Designing a minibinder against tea protein yippee-like At3g55890

The site on protein yippee-like At3g55890, from Camellia sinensis, poses a problem of mixed chemistry. Aromatic rings, small aliphatic side chains and a proline lie across strands and loops, alongside charged residues and polar backbone groups. A binder has to cover the nonpolar surface while leaving the polar groups with partners, whether its own side chains or water.

Target sequence: MWDGREMLYPDTLMVTFNQTTAAHFFLCCQCSTLLVLVKDLMHLIPDIMINAGIFQNVVNVDVAGEAHYRAEDANVVTDVNCKGCRKLLGWKFVFVPVQTKEVQTGRFLLHLKKLLRWDINDEPVENA

Starting design, a minibinder of 93 residues: SMEAFVDELRGQLSPEEMRQLDRAFDEVEEAERRHPGDLALISKALMQFVIVIFRLLGKHPGNEVLRRLLEAAQAAHTRVVQEKREQERRARQ

Modelled complex:
């Protein structure tokens, strides 16, 4: 049964989630494209200047190809854009030489100010 | 060895690709030879070498020699980063 309270109808998203499980999502703040489940937030970066989360299982994004790979600290990263509106959301960790519980190859750093948190029983809350 | 893999790629890559690879590898060798204690400099050179190899693999996705070179370069970079962090940890004790 469809829940008419979702911000976007499932047919307009490239990837959808089971409506009977995880009630909380992060959406692109600009176009409301569904990006990742709240449960897939692995780590909040405490640095107020970064204001980002480390996520796994991010969907509906475009990951820039090898030509755009760059260094951040000891890691190789590349830009990640919203597939719906092209907004720059953060980066993907392409290679992490010294992996930790939080920072691992294949995970994503997304800027929290570029996300909206959506609770299935509540209206979206702006992340600022 | 990384040098052996770089030499084996000669003739498998375009002249421009080979020049990019040679230049990045030369920077690693120069950093290691002239500044052997500067782990930050060596790590930076290795990271750029890794990035160049990633780009070449994007153009040659089935090239086994490039894949093996990438693995070797990543391992070298990892070892240097680990050593640098260990030195920093000891300096704080």

The starting design meets the target with helices 3 and 4. On helix 3, binder residues M47, I51, F54 and R55 cover parts of the target between E66 and V76, along with V94 and F95. On helix 4, binder residues Q74, H77, T78, V81 and R85 face target A74, F95, P97 and V98.

The structures and binding effects described here are computed estimates, which only experiments could confirm. Each trial mutates the template, meaning the best binder so far, and is compared with it.

1. Under H77R, the interface with the target is predicted to become far weaker. In the template, binder H77 hydrogen-bonds to the backbone of target A74 and rests against target F95 and P97. The arginine variant has no reliable bound pose, so its contacts cannot be read. A plausible inference is that this spot on helix 4 has too little room for a long, charged side chain. The template is unchanged.

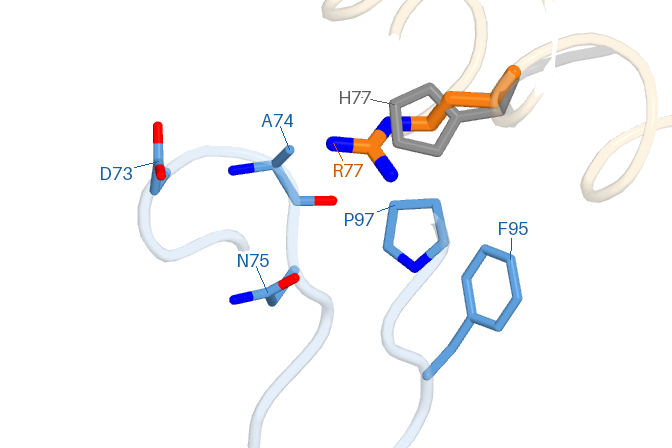
H77R laid onto the template's pose, with the old side chain in gray, the new one in orange, and target D73, A74, N75, F95 and P97 in blue. In every panel, a dashed line is a polar contact in that particular model; only those that persist from model to model count as bonds in the text.

2. Q74V likely makes the design a much looser binder than the template. Binder Q74, on helix 4, lies against target F95, and with valine the complex cannot be modelled with confidence. Valine is more hydrophobic, but it is short and branches next to the backbone, so it may lack the reach to meet the ring. The mutation is dropped.

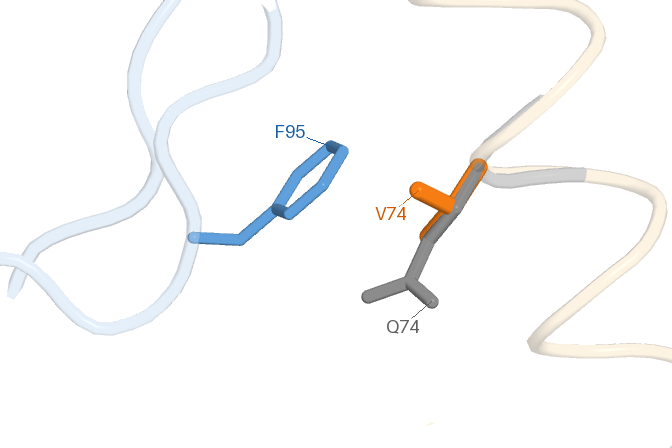
Q74V laid onto the template's pose, beside target F95.

3. With Q74Y in place, predicted binding is far weaker than for the template. Tyrosine could in principle replace glutamine's contact with target F95 by ring stacking, yet no dependable pose emerges. Taken with valine, this suggests that the position needs a slender, flexible side chain more than extra nonpolar surface. The template keeps Q74.

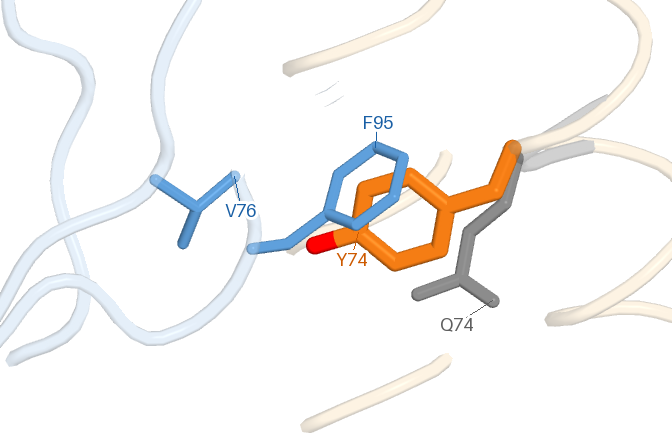
Q74Y laid onto the template's pose, with target V76 and F95.

4. Introduced into the binder, T78Y gives a computed affinity that is severely compromised. Binder T78 sits on helix 4 against P97 in a target loop, whereas the tyrosine variant cannot be placed with any certainty. The helix probably passes too close to the loop for a large ring to fit between them. Threonine stays.

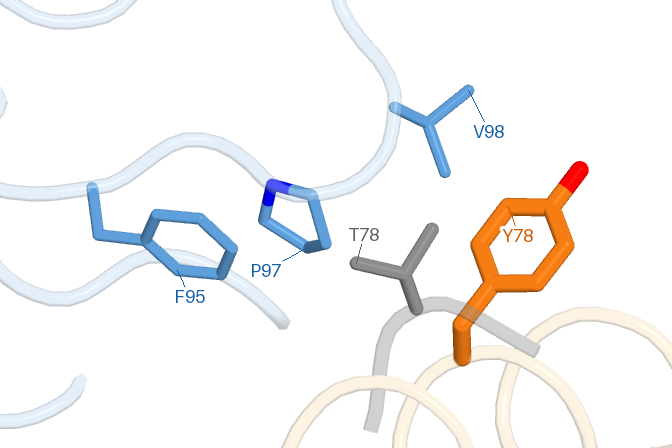
T78Y with target F95, P97 and V98.

5. V50I vs. the template: stronger predicted binding. Binder V50, on helix 3, only grazes target V76. Isoleucine keeps that light contact and also brushes target F95, while binder M47 gains packing against target N75. The extra carbon seems to fill a little spare room beside the hydrophobic patch while preserving valine's branched character. V50I is carried forward in the new template.

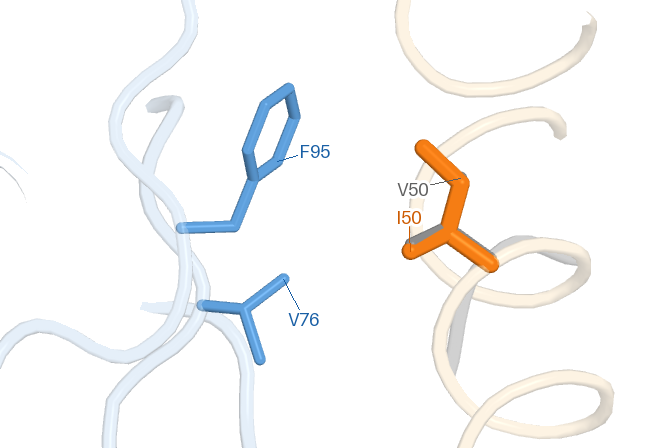
V50I with target V76 and F95.

6. The F54M form of the binder is expected to grip the target about as tightly as the template. Binder F54, on helix 3, nestles among target Y69, V94 and F95. Methionine keeps Y69 and V94 but gives up F95. Its long, flexible, nonpolar side chain apparently stands in for much of the ring. With no clear gain, the template retains F54.

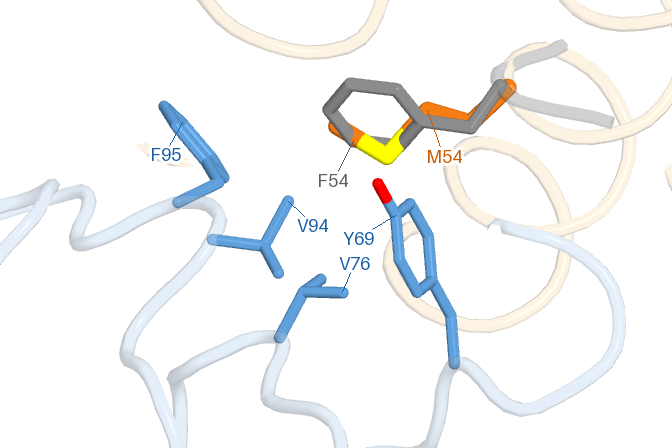
F54M with target Y69, V76, V94 and F95.

7. Under R55M, the modelled interface becomes far weaker. In the current template, binder R55 reaches from helix 3 to hydrogen-bond with the backbone of target E66 and A67, and also leans on E66. Methionine makes only glancing contact with E66, and the bond from binder H77 to the backbone of target A74 disappears too. Methionine has length but cannot donate hydrogen bonds through its side chain, which points to arginine's guanidinium group as the important part. The mutation is not kept.

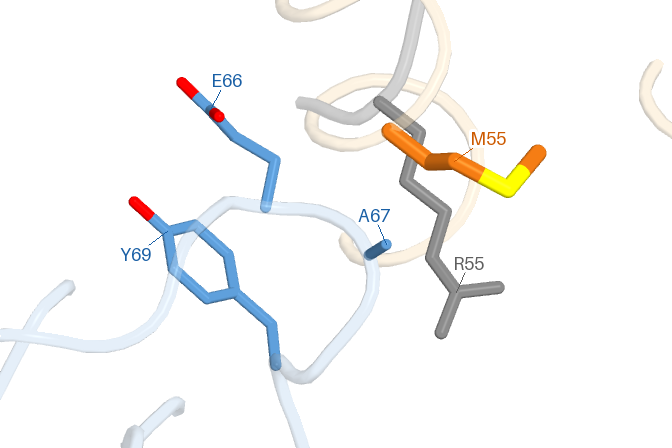
R55M with target E66, A67 and Y69.

8. F54V and Q82L together are predicted to make a much looser binder than the template. Valine still meets target Y69 and F95 but loses V94. On helix 4, Q82 skims target V98, whereas leucine has no lasting contact. The wider interface also shifts. Binder I50 settles against target F95, binder R55 against target Y69, and binder K59 forms a salt bridge with target E66. Meanwhile binder M47 loses its packing with target N75, binder Q74 its packing with target F95, and binder H77 its bond to target A74. Valine may be too short for this patch, but the effects of the mutations cannot be separated, and both are dropped.

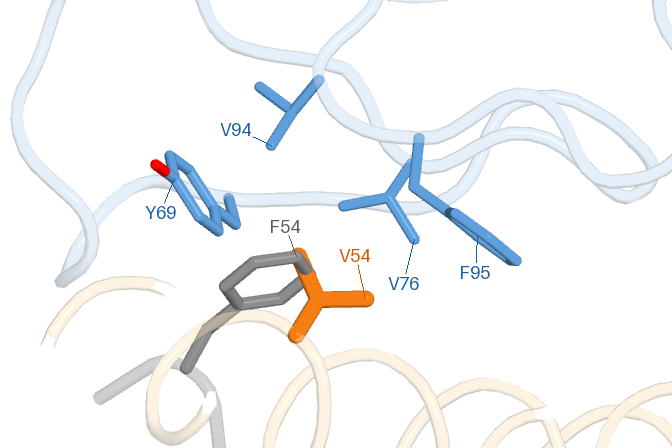
F54V with target Y69, V76, V94 and F95.

9. With Q74S in place, computed binding is much weaker than for the template. Glutamine's contact with target F95 gives way to a complex with no trustworthy pose. Serine is polar like glutamine but much shorter, so polarity alone appears insufficient without a chain long enough to lie along the ring. The template stands.

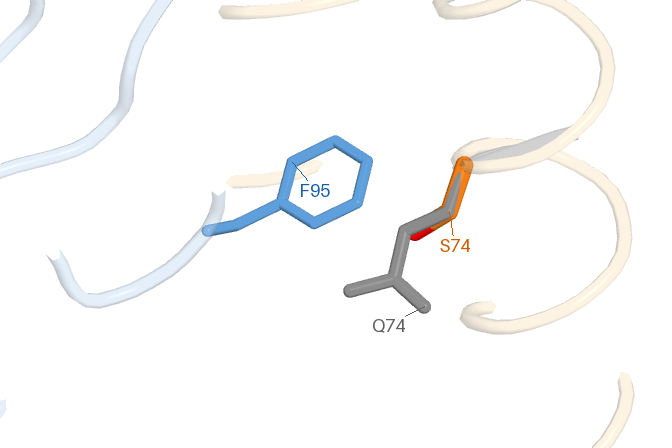
Q74S laid onto the template's pose, beside target F95.

10. Introduced into the binder, E30D gives a predicted affinity that is essentially conserved. Binder position 30 is on helix 2, and neither glutamate nor aspartate makes a persistent contact with the target. Shortening a side chain outside the interface while keeping its charge presumably changes little. The template keeps E30.

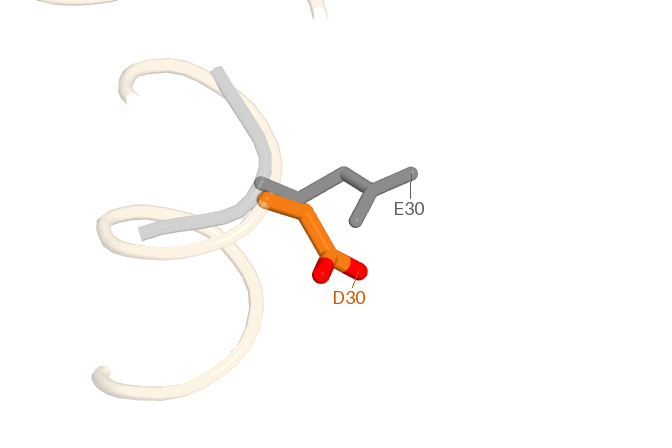
E30D, with no target residue near enough to be drawn.

11. M47Y vs. the template: far weaker predicted binding. Binder M47, on helix 3, lies against target A71, A74 and N75. The tyrosine variant adopts a different pose, in which Y47 hydrogen-bonds to the backbone of target A23, W118 and I120 and packs against these residues, F25 and D119. The ring may be too bulky for the original site. The new contacts belong to another binding arrangement, so they should not be read as additions to the old interface. The mutation is discarded.

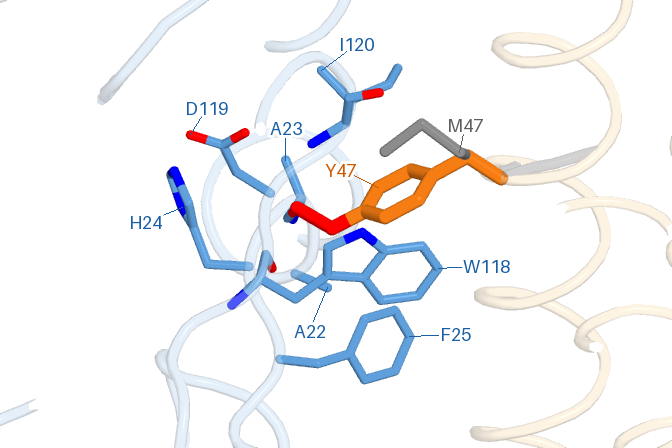
M47Y with the template laid onto the variant's pose, showing target A23, F25, W118, D119 and I120 and their neighbours.

12. The form of the binder carrying M47K and Q74I is expected to grip the target far less tightly. The template's M47 contacts target A71, A74 and N75, and its Q74 contacts target F95, but the double mutant has no convincing pose. Lysine brings a charge toward the alanines, and isoleucine has the same branching near the backbone as the valine in trial 2. Either or both could be responsible, and neither is kept.

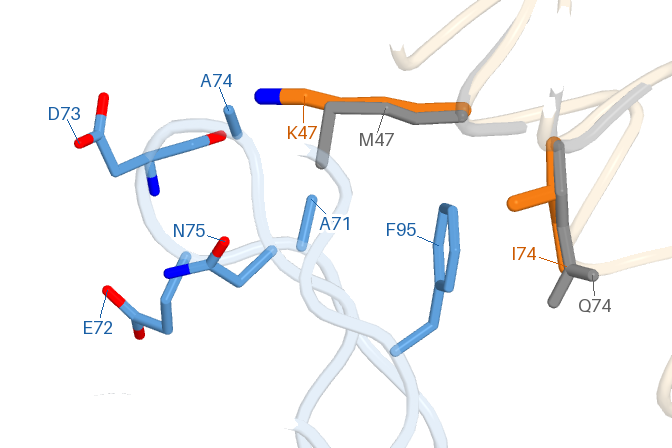
M47K and Q74I laid onto the template's pose, with target A71 through N75 and F95.

13. Under F54I, the interface is predicted to become much weaker. Phenylalanine spans target Y69, V94 and F95, while isoleucine leaves the binder's placement uncertain. Since methionine is tolerated here, the difficulty is probably one of shape. Isoleucine is amply hydrophobic, but holds its bulk close to the helix and reaches less far. F54 remains in the template.

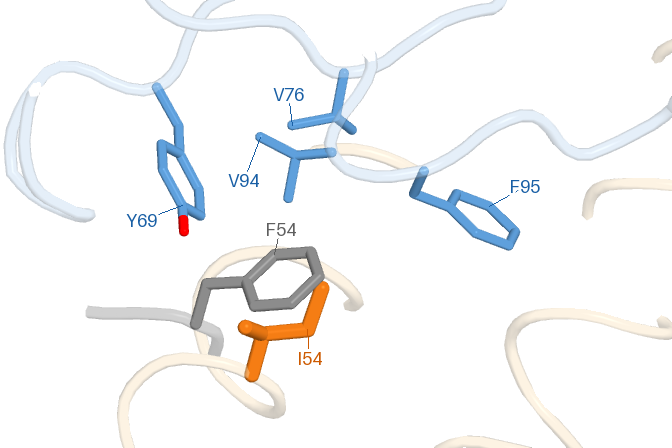
F54I with target Y69, V76, V94 and F95.

14. R55G is predicted to make a far looser binder than the template. Arginine's hydrogen bonds to the backbone of target E66 and A67 vanish, leaving only a faint contact with E66. Glycine may also destabilize helix 3, but helix-friendly methionine fares badly too, so the missing bonds are the simplest shared explanation. Arginine stays.

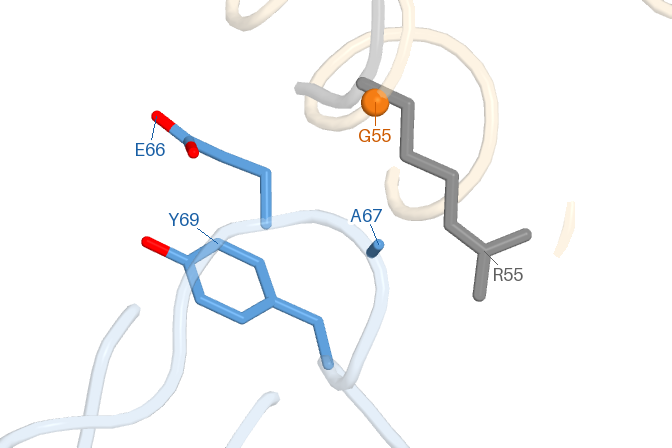
R55G with target E66, A67 and Y69.

15. With M47W and F54L in place, modelled binding is far weaker than for the template. These mutations alter the residues facing target A71, A74 and N75 and target Y69, V94 and F95, respectively, and no reliable pose results. Tryptophan may crowd its site, as suspected for tyrosine, and leucine may lack reach. The trial cannot distinguish these effects, and both mutations are dropped.

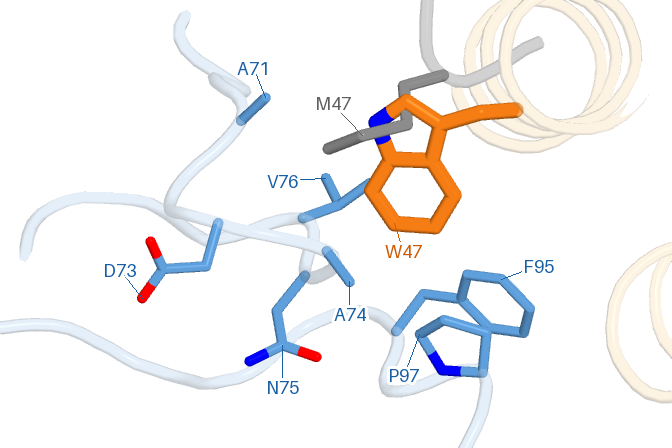
M47W with target A71, D73, A74, N75, V76, F95 and P97.

16. Introduced into the binder, Q74K gives a predicted affinity that is improved. Lysine lies against target F95 just as glutamine does, so the contacts do not explain the gain. Both residues have a flexible run of methylene groups ending in a polar tip, which may let them line the ring while keeping the tip in water. Valine, isoleucine, serine and tyrosine all lack that combination. Q74K joins V50I in the template.

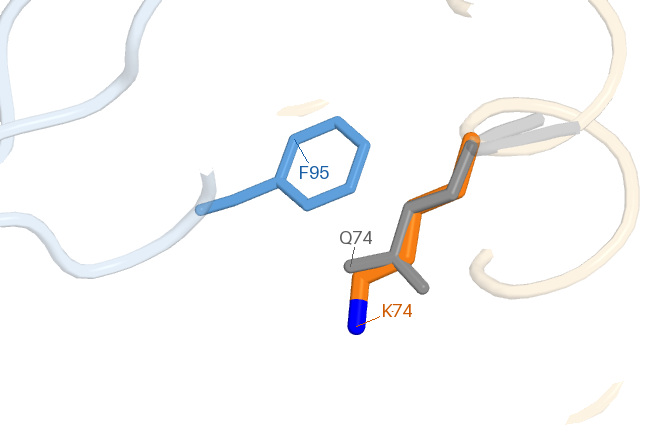
Q74K beside target F95.

17. F54R with G58N vs. the template: much weaker computed binding. In this template, binder F54 rests on target Y69 and V94, and binder G58, a turn further along helix 3, just brushes target E66. The variant cannot be positioned with confidence. Arginine would put a charge on a nonpolar patch, and asparagine would add bulk where there is no side chain, but neither is tested alone. The template is unchanged.

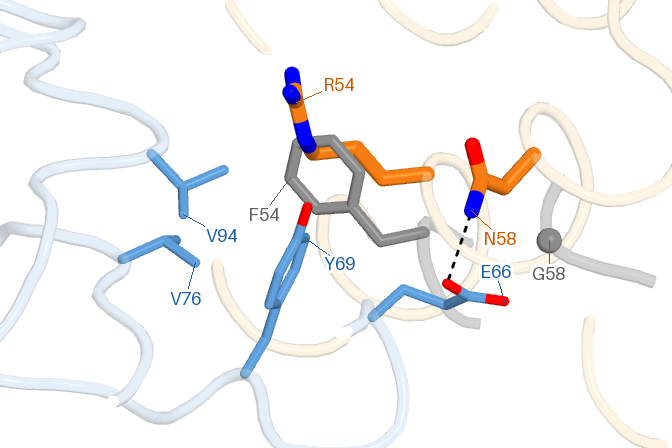
F54R and G58N with target E66, Y69, V76 and V94.

18. The form of the binder carrying F54L and R85K is predicted to grip the target much less tightly. Leucine keeps target Y69 but loses V94, while on helix 4 lysine meets target V98 as arginine does. The loss of V94 echoes the valine variant and contrasts with the tolerated methionine. This casts suspicion on F54L, although a cost from R85K cannot be excluded. Neither is carried forward.

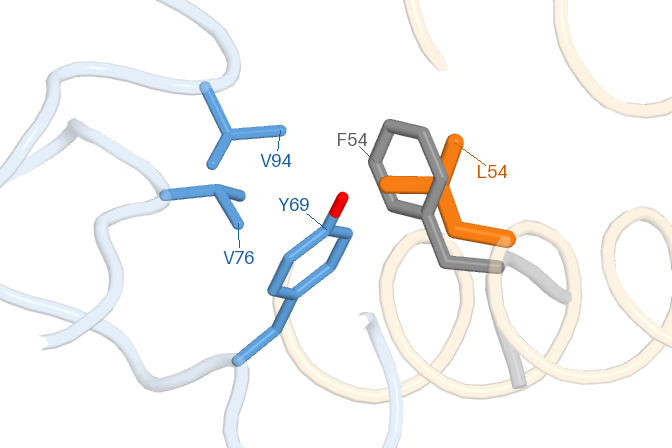
F54L with target Y69, V76 and V94.

19. Under M47V and H77S, the interface is predicted to become stronger. Valine keeps methionine's contacts with target A71 and A74 and sheds those with D73 and N75. Serine gives up histidine's hydrogen bond to target A74 and its packing against P97, touching target F95 and P97 only lightly. Elsewhere, binder I50 gains packing with target F95, binder F54 with target V76, and binder T78 forms a hydrogen bond to the backbone of target P97, although binder V81 loses target A74. Smaller side chains may allow the helices to seat more favorably, with their neighbours making up for the lost contacts. The gain belongs to the pair, and both mutations are kept.

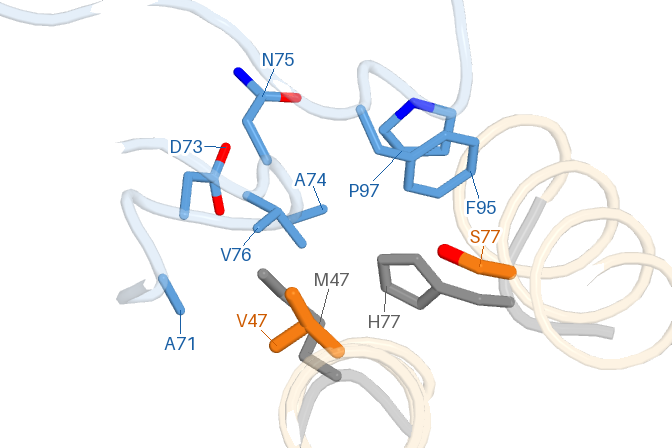
M47V and H77S with target A71, D73, A74, N75, V76, F95 and P97.

The best design overall carries M47V, V50I, Q74K and H77S. It is predicted to bind far better than the starting design, and its interface is modelled with confidence.

Final sequence: SMEAFVDELRGQLSPEEMRQLDRAFDEVEEAERRHPGDLALISKALVQFIIVIFRLLGKHPGNEVLRRLLEAAKAASTRVVQEKREQERRARQ

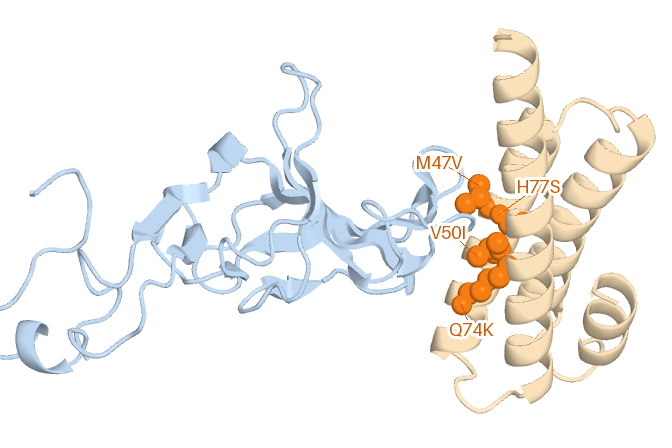
The whole final complex, with the target in pale blue, the binder in pale orange and the side chains that differ from the start as orange spheres.

For this target, the predictions favor a closely fitted nonpolar face on binder helix 3. Binder V47 covers target A71 and A74, binder I50 meets target F95, and binder I51, which is never varied, lies across target Y69, R70, A71 and V76. Binder position 54 needs a hydrophobic side chain with reach: phenylalanine spans target Y69, V76, V94 and F95, and methionine does about as well where tested. Beside this patch, arginine is favored at binder position 55, where it hydrogen-bonds to the target backbone, at E66 and Y69 in the final model.

On helix 4, the predictions favor a long, flexible, polar-tipped residue at binder position 74 against target F95, with lysine ahead of glutamine. Compact threonine suits binder position 78, where it both packs and hydrogen-bonds with target P97. Binder V81, Q82 and R85 complete the interface around target V98. Serine at binder position 77 is favored together with valine at 47, though neither is tested separately.

The changes to avoid in the binder, on these predictions, are large rings at 47 or 78, arginine at 77, short or aromatic residues at 74, branched aliphatic residues at 54, and removal of the hydrogen-bonding group at 55. Positive charge at 47 or 54 is also suspect, although that evidence comes only from paired mutations. Across the site, suitable length and shape appear to count for more than added bulk or hydrophobicity.